Substitutions at the interface between a nanobody and an antibiotic biosynthesis monooxygenase

The starting design was a 125-residue nanobody set against an antibiotic biosynthesis monooxygenase from the Terrabacteria group. All structures and binding effects described here were computed, not measured.

Target sequence: MFVHMSIHHPKPGKSEDLIASMHRFGSALEGAAGLREVHTLKDSRTGKLIGLAIWESEEAFRAGVSAARSAVENDPLEDWEEASEGFWLSKV

Starting nanobody: QVQLQESGGGLVQAGGSLRLSCAASGRTSSRYAIGWFRKAPGKEREFVAAISSNGGNTYYADSVKGRFAFSRDNAKNTVYLQMNSLKPEDTAVYYCVAMKDLGYLSDNPDDYDYWGQGTQVTVSS

Predicted structure:
Amino acid sequence: MFVHMSIHHPKPGKSEDLIASMHRFGSALEGAAGLREVHTLKDSRTGKLIGLAIWESEEAFRAGVSAARSAVENDPLEDWEEASEGFWLSKV
Amino acid sequence: QVQLQESGGGLVQAGGSLRLSCAASGRTSSRYAIGWFRKAPGKEREFVAAISSNGGNTYYADSVKGRFAFSRDNAKNTVYLQMNSLKPEDTAVYYCVAMKDLGYLSDNPDDYDYWGQGTQVTVSS
């Protein structure tokens, strides 16, 4: 099991644009080989946005995200978020 | 809108070390993941390493793990690839590359939108 998690810090007034971008990315991942789950989540206490994808393997993750990047590659993310962080997670 | 300038290539004996630098400039260059690919004669472009926009995540090709170390100085908009224990098979033109940091580090050259002009690394026996 391989889990990819991203944390996004939306700029004021830009959460909806950022959510839409994350949804387009998640939709582009649907049907990818080895994808188990994909979710766009919001931290109810801070407003941070979280992308979560659960994969059978890291290899499946890399192939899937490479195929899906065109859905968001032209989005002006620098106008919508202050920062983002990525986590590449294995089950322990 | 991102420009990449490599430096630090050269000739070195096997077992030696080099440090490559890549200066990134442009409107939002600090939001980009930066990587290195290399091209040796008669071979396809090969992924070497990538680093996240904040420097917190790194990813290395198996052929360089334990020998190369990638770091990032966002105050200077520069990344550094420390290459140790160099082998003749590391001889190649090394390209600094950039893609928007979408929360993952890619080993696929097609994901990288910006490419530097390359710097030659030659490792002699």

Residues are numbered sequentially along each chain, without an antibody scheme, and all substitutions were in the nanobody. Its third binding loop, CDR3, made most of the contacts. Leu102 and Tyr104 lay against helical parts of the target, Gly103 and Leu105 reached its strands, and Asp111 and Asp113 formed salt bridges with target Arg69. CDR1 rested on target Glu78, while CDR2 met target Arg62, Gly86 and Trp88. Each trial was built on, and compared with, the best design so far, called the template.

Trial 1, Tyr104His, changed a ring that lay against target Phe61 and Val65. Predicted affinity was about the same, and the template was kept. Histidine preserved both contacts and hydrogen-bonded to target Arg69, but Asp111 and Asp113 each lost an interaction with that arginine, so gains and losses may have cancelled.

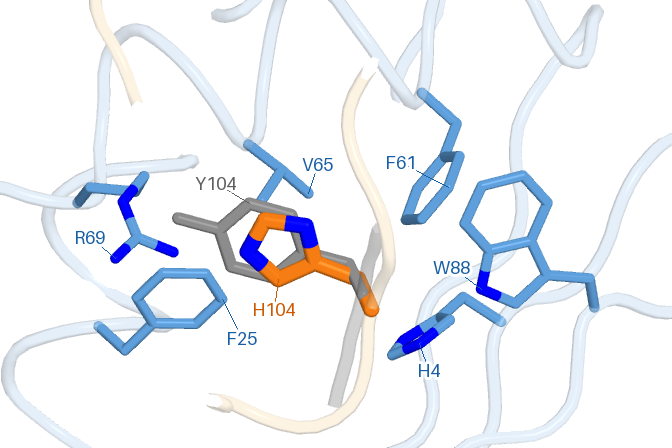
Tyr104His near target Phe61, Val65 and Arg69, with the old side chain gray, the new one orange and target residues blue. Throughout, dashed lines are the polar contacts of just the one model drawn; the text goes by what most predictions agree on, which may be fewer bonds.

In trial 2, Met99Asp+Lys100Trp replaced a methionine that grazed target Arg69 and a lysine that bonded to target Glu78 and the Asp75 backbone. The pair came out level in the prediction and was not retained. The variant could not be placed reliably, leaving its tolerance of such different side chains unexplained.

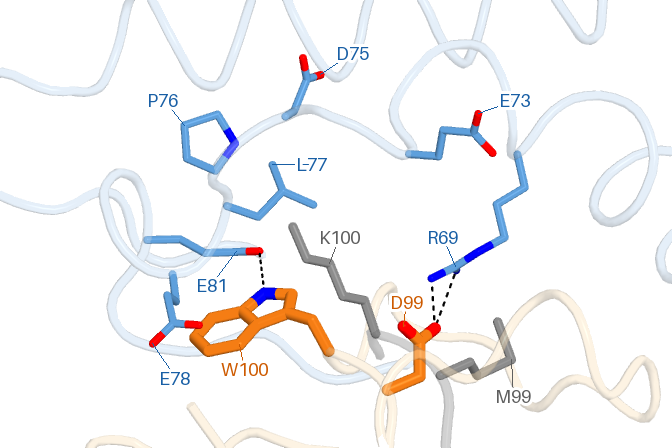
Met99Asp+Lys100Trp beside target Arg69, Asp75 and Glu78.

Trial 3 was Arg31Tyr. The arginine had rested on target Glu78 and hydrogen-bonded to the backbone of target Glu82. By the model, binding was about as likely as before, so Arg31 stayed. The new contacts were uncertain, but arginine seemed dispensable in this template.

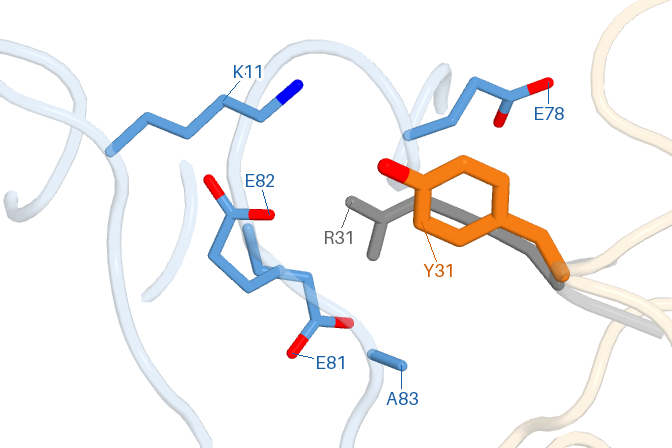
Arg31Tyr with target Glu78, Glu81 and Glu82.

Trial 4, Arg31Asn+Leu105Ile, altered the same arginine and a leucine that touched target Trp88 and bonded through its backbone to target Arg62. The combination was computed to be unfavorable. No dependable structure emerged to show which substitution was responsible.

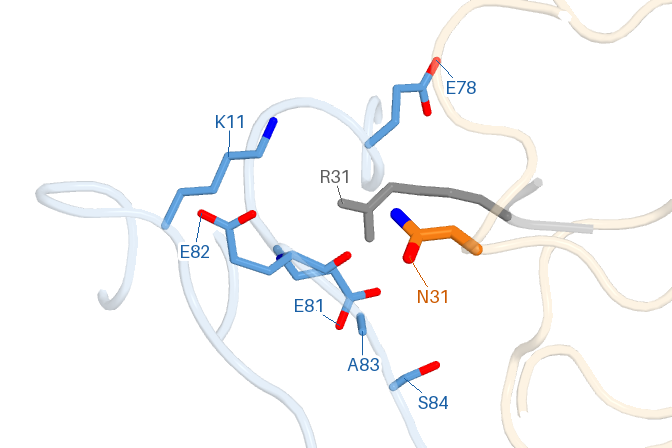
Arg31Asn alongside target Glu78, Glu81 and Glu82.

Arg31Lys+Tyr59Met+Tyr104Leu followed in trial 5. Besides the arginine at target Glu78, it replaced Tyr59, which met target Arg62 and Trp88, and Tyr104, next to target Phe61 and Val65. Predicted affinity was lower. Removing two aromatic rings may have cost packing surface, although the geometry was too uncertain to confirm this.

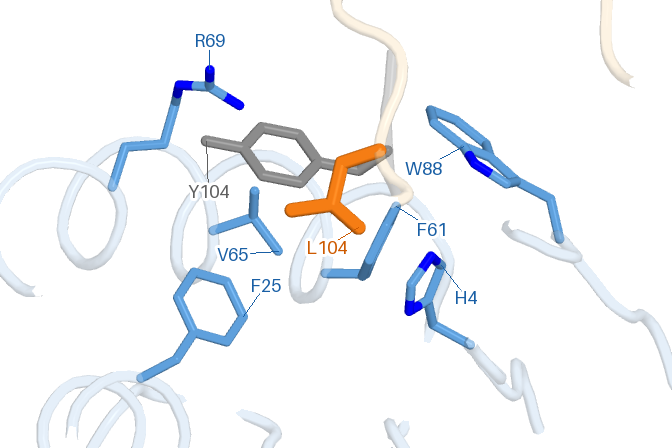
Tyr104Leu near target Phe61, Val65 and Arg69.

Trial 6 made Asn57His, where the asparagine had hydrogen-bonded to the backbone of target Gly86. The substitution was computed to be roughly neutral and was left out. Histidine can also form hydrogen bonds, but its placement here was unresolved.

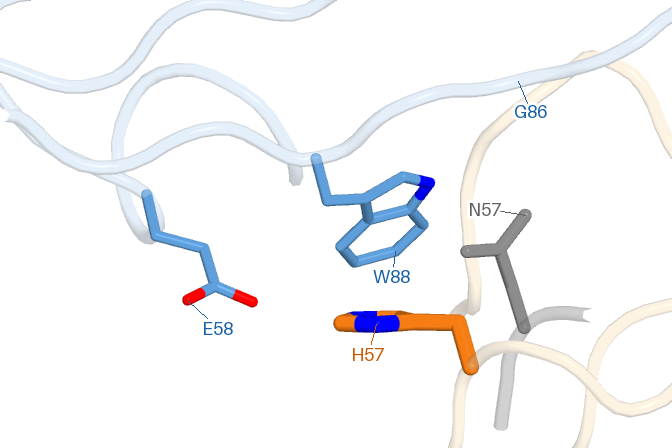
Asn57His beside target Glu58, Gly86 and Trp88.

In trial 7, Gly103Pro+Leu105Val+Asn108Tyr affected a backbone hydrogen bond to target His4, packing on target Trp88 and a hydrogen bond to target Ser66, respectively. This variant was less likely to bind, by the model. It gave no trustworthy pose. Proline, which restricts the backbone and lacks an amide hydrogen, was one possible cause.

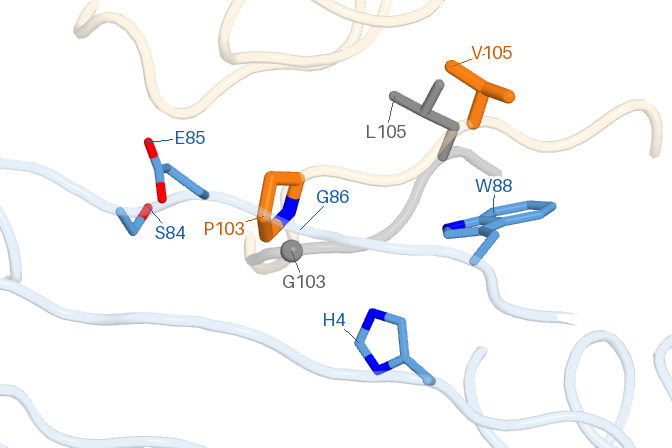
Gly103Pro+Leu105Val with target His4, Gly86 and Trp88.

Trial 8 combined Leu105Tyr+Asp107Gly+Asp111Gln. Leu105 had lain on target Trp88, Asp107 had brushed target Arg62, and Asp111 had bonded to target Ser66 and Arg69. The variant came out behind in the prediction. Its contacts were unclear, though losing the negative charge beside target Arg69 may have contributed.

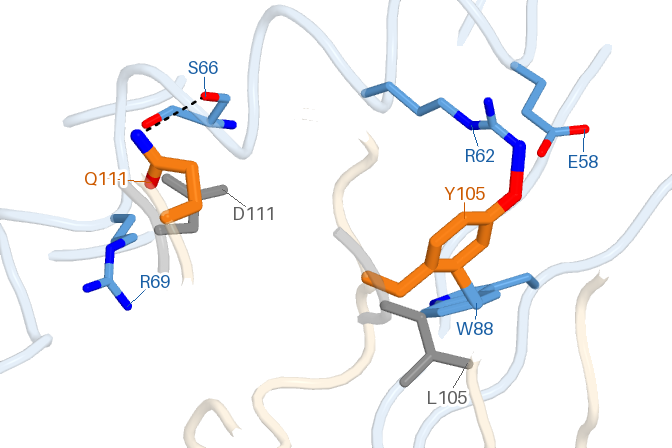
Leu105Tyr+Asp111Gln near target Ser66, Arg69 and Trp88.

Trial 9, Thr28Val+Asp111Val, replaced that aspartate together with a threonine touching target Glu78. The result was a lower predicted affinity. Valine's side chain can form neither a hydrogen bond nor a salt bridge, a plausible loss at position 111, but there was no reliable structure and neither change was tested alone.

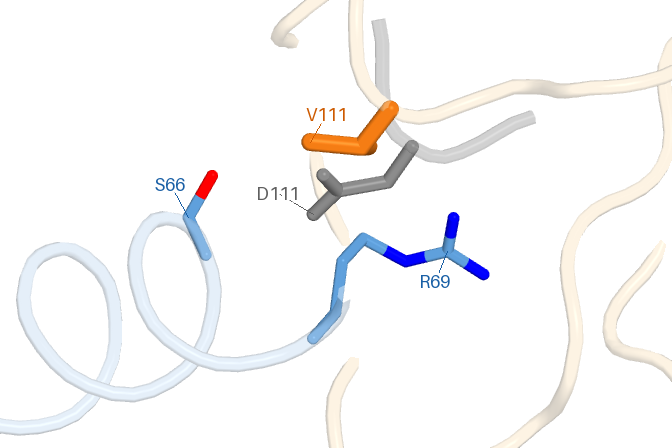
Asp111Val beside target Ser66 and Arg69.

Trial 10 introduced Gly103Asp, where glycine had offered only a backbone hydrogen bond to target His4. The substitution was computed to be favorable and entered the template. Aspartate kept that bond, packed against target Ser6, Glu85 and Gly86, and hydrogen-bonded to target Ser84. Elsewhere, Lys100 gained packing with target Glu73 and Leu77, and Tyr104 with target Trp88. The new side chain probably filled space along the strands that glycine had left empty.

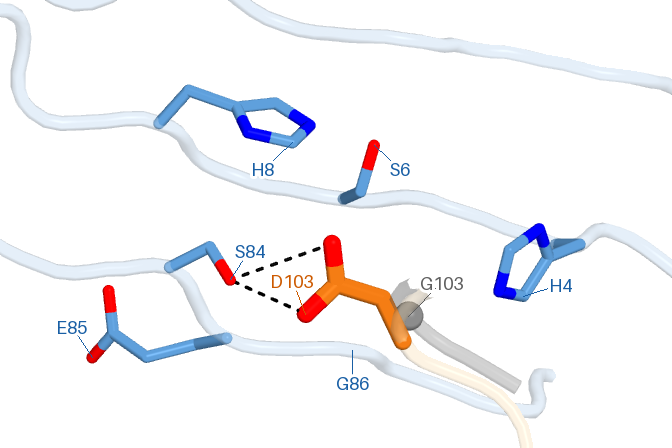
Gly103Asp among target His4, Ser6, Ser84, Glu85 and Gly86.

Trial 11 applied Ser30Tyr+Arg31Lys+Met99Trp. In this template, Arg31 lay against target Glu78 and formed a salt bridge with target Glu81, while Ser30 and Met99 only skimmed target Glu78 and Arg69, respectively. Predicted affinity was far lower. Crowding by a large ring or loss of the arginine's contacts could have mattered, but no credible pose was available to distinguish them.

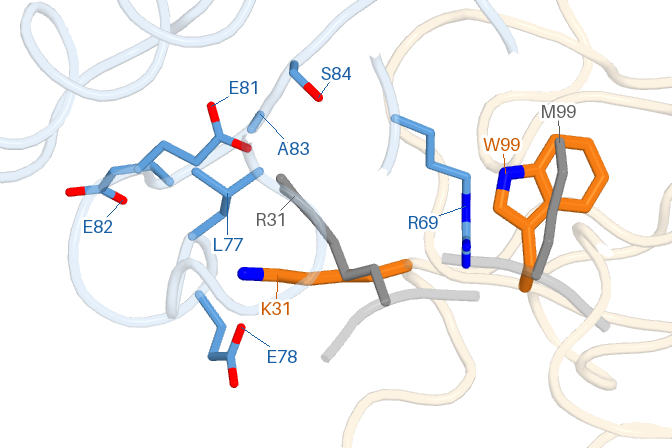
Arg31Lys+Met99Trp with target Arg69, Glu78 and Glu81.

Ser29Pro+Leu102Ala+Asp111Trp made up trial 12. Ser29 had scarcely reached target Glu78, whereas Leu102 had packed against target Arg69 and Val72, and Asp111 against target Ser66 and Arg69. The variant came out far behind in the prediction. Its arrangement was uncertain, but trimming the leucine and replacing the aspartate with a bulky ring may have undone the fit around target Arg69.

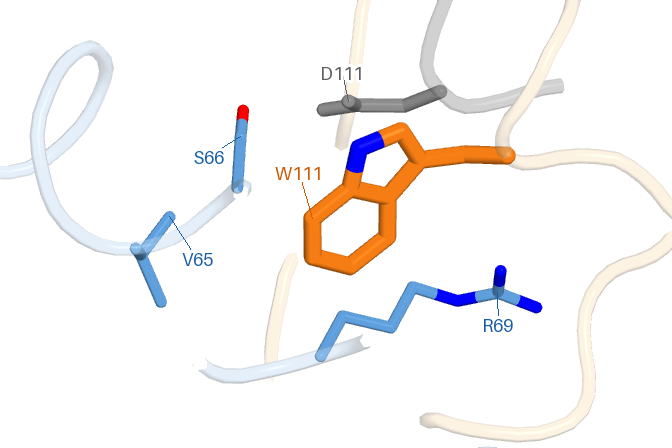
Asp111Trp near target Val65, Ser66 and Arg69.

Trial 13, Ser30Tyr+Asp111Gln, changed the serine at the edge of target Glu78 and the aspartate at target Ser66 and Arg69. By the model, the variant was less likely to bind. Tyr30 remained peripheral, while Gln111 still touched target Ser66 but lost the hydrogen bond to it and the packing on target Arg69. This suggested that the short, charged aspartate suited the site better than a longer, neutral amide.

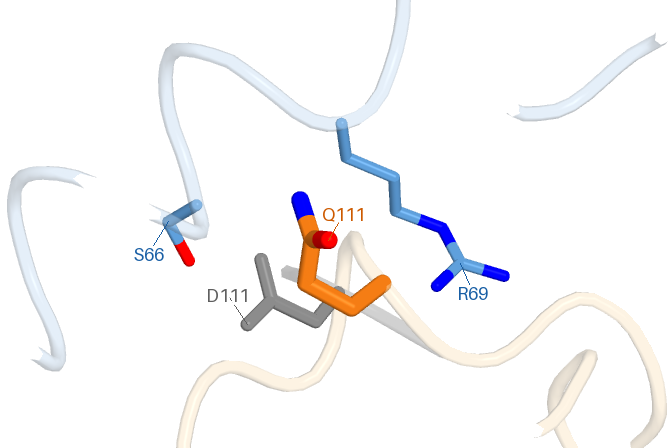
Asp111Gln alongside target Ser66 and Arg69.

Trial 14 was Asn57Leu+Lys100Arg. Asn57 had bonded to the target backbone at Gly86, and Lys100 at Glu73 and Asp75. The pair came out ahead in the prediction and was carried forward. Leu57 traded its hydrogen bond for packing on target Trp88. Arg100 kept the backbone bonds and exchanged packing on target Glu73 and Leu77 for a salt bridge with target Glu78. Either the added nonpolar contact or arginine's reach within this acidic patch could have explained the gain.

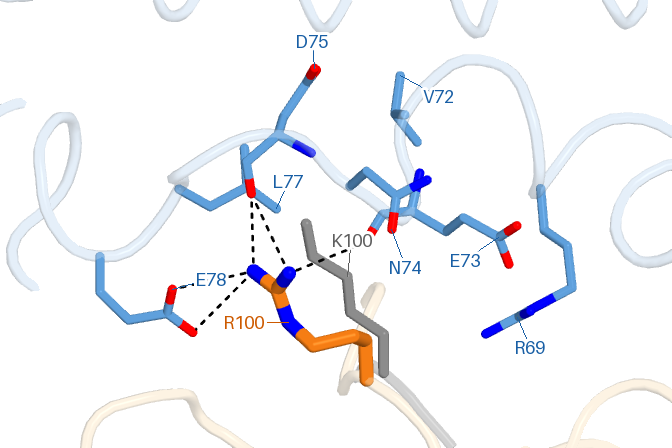
Lys100Arg among target Glu73, Asp75, Leu77 and Glu78.

In trial 15, Ser30Tyr+Leu105Val replaced the serine grazing target Glu78 and the leucine on target Trp88. Predicted affinity was far higher, and both substitutions joined the template. Tyr30 now lay against target Glu78, and Val105 maintained contact with the tryptophan. Leu57 also gained packing on target Gly86, and Met99 on target Arg69, suggesting a closer overall fit. Neither substitution could be credited alone, and each had appeared in unfavorable combinations, where other changes or a different template may have masked its value.

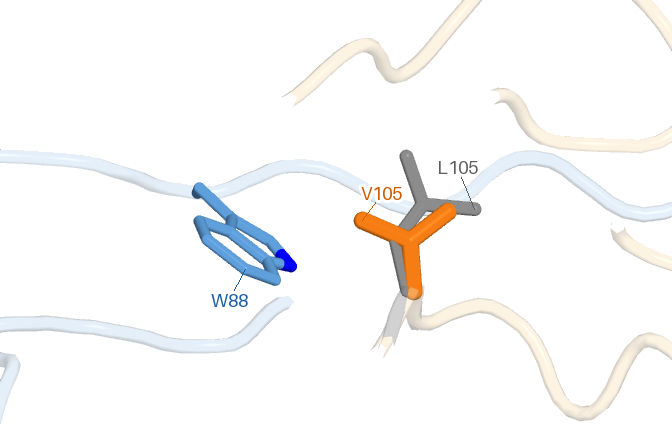
Leu105Val beside target Trp88.

Trial 16 made Leu57Phe+Tyr59Met. Leu57 had covered target Gly86, Phe87 and Trp88, and Tyr59 had touched target Trp88 and hydrogen-bonded to target Arg62. The change was computed to be unfavorable. Phe57 reached the same residues as leucine, but Met59 kept only the tryptophan contact, so losing the hold on target Arg62 was the likelier cause.

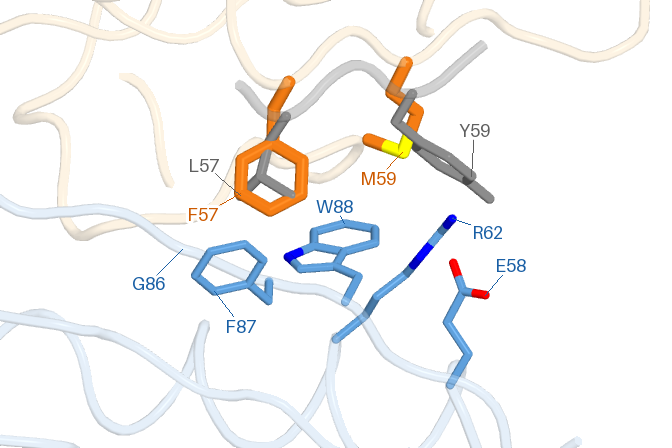
Leu57Phe+Tyr59Met with target Arg62, Gly86, Phe87 and Trp88.

Trial 17, Asn108Asp, altered a residue that made only slight contact with target Ser66 in this template. It came out behind in the prediction. Aspartate's contact was equally slight, so the contacts did not explain the result.

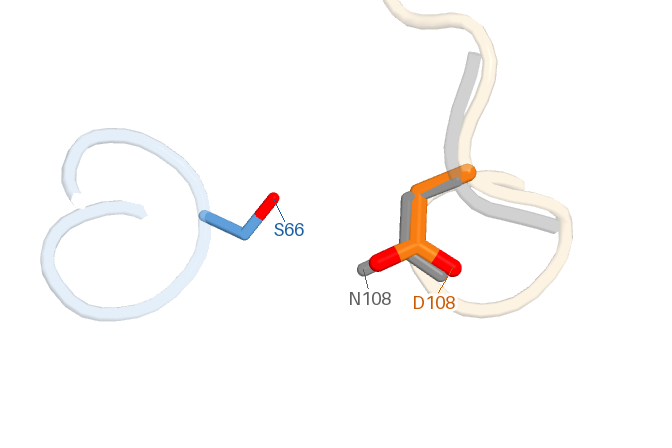
Asn108Asp near target Ser66.

Trial 18 combined Ser29Glu+Asp103Thr+Asp110Gln. Asp103 had bonded to target His4 and Ser84, Ser29 had just brushed target Glu78, and Asp110 had no lasting target contact. The variant was more likely to bind, by the model, and became the template. Thr103 gave up the bond to target Ser84 but added one to target His4, and Tyr104 gained packing on target Phe61. Glu29 and Gln110 remained peripheral. A neutral hydroxyl may have suited the space beside target Glu85 better than a negative charge, though this substitution was not isolated.

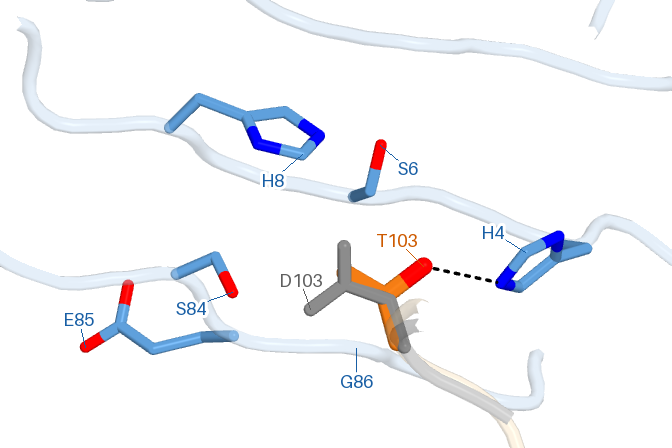
Asp103Thr among target His4, Ser6, Ser84 and Glu85.

In trial 19, Met99Asp+Arg100Trp replaced the methionine lying on target Arg69 and the arginine bonded to target Glu73, Asp75 and Glu78. The pair was computed to be strongly unfavorable. No reliable pose resulted, but it removed a positive charge and added a negative one near an acidic patch. The same residues had made little difference in trial 2, so the interface had perhaps come to depend more on these positions.

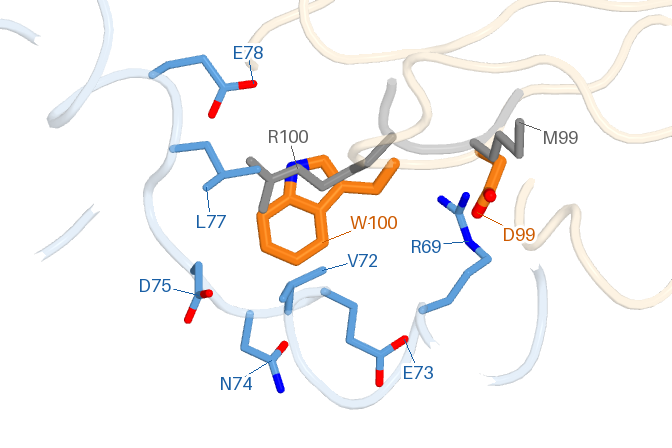
Met99Asp+Arg100Trp overlaid on the template's pose, with target Arg69, Glu73, Asp75 and Glu78.

The best design was that of trial 18, which differed from the start by Ser29Glu+Ser30Tyr+Asn57Leu+Lys100Arg+Gly103Thr+Leu105Val+Asp110Gln. Its predicted affinity was far higher than the starting design's, and its interface was modelled with confidence.

Final nanobody: QVQLQESGGGLVQAGGSLRLSCAASGRTEYRYAIGWFRKAPGKEREFVAAISSNGGLTYYADSVKGRFAFSRDNAKNTVYLQMNSLKPEDTAVYYCVAMRDLTYVSDNPQDYDYWGQGTQVTVSS

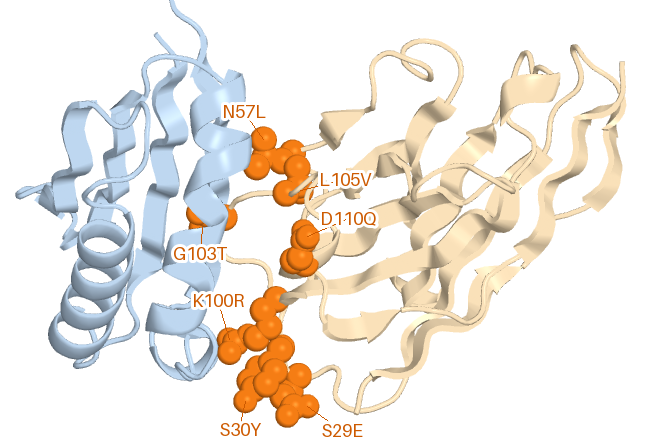
The final complex, with the target pale blue, the nanobody pale orange and side chains that differ from the start as orange spheres.

Overall, the predictions favored an interface carried by CDR3. It had a small polar side chain at 103 against the target strands, arginine at 100 facing the acidic patch, and aspartate at 111 beside target Ser66 and Arg69, with Met99, Leu102 and a ring at 104 packing on the helical surface. Around target Trp88, the favored combination was nonpolar Leu57, compact Val105 and Tyr59, which also held target Arg62. In CDR1, Tyr30 and Arg31 covered target Glu78, and the arginine paired with target Glu81. The predictions argued against aspartate at 108 and, on the weaker evidence of combined substitutions, against replacing Asp111 or Tyr59, shortening Leu102, placing proline at 103, or exchanging Met99 and Arg100 for acidic or bulky aromatic residues.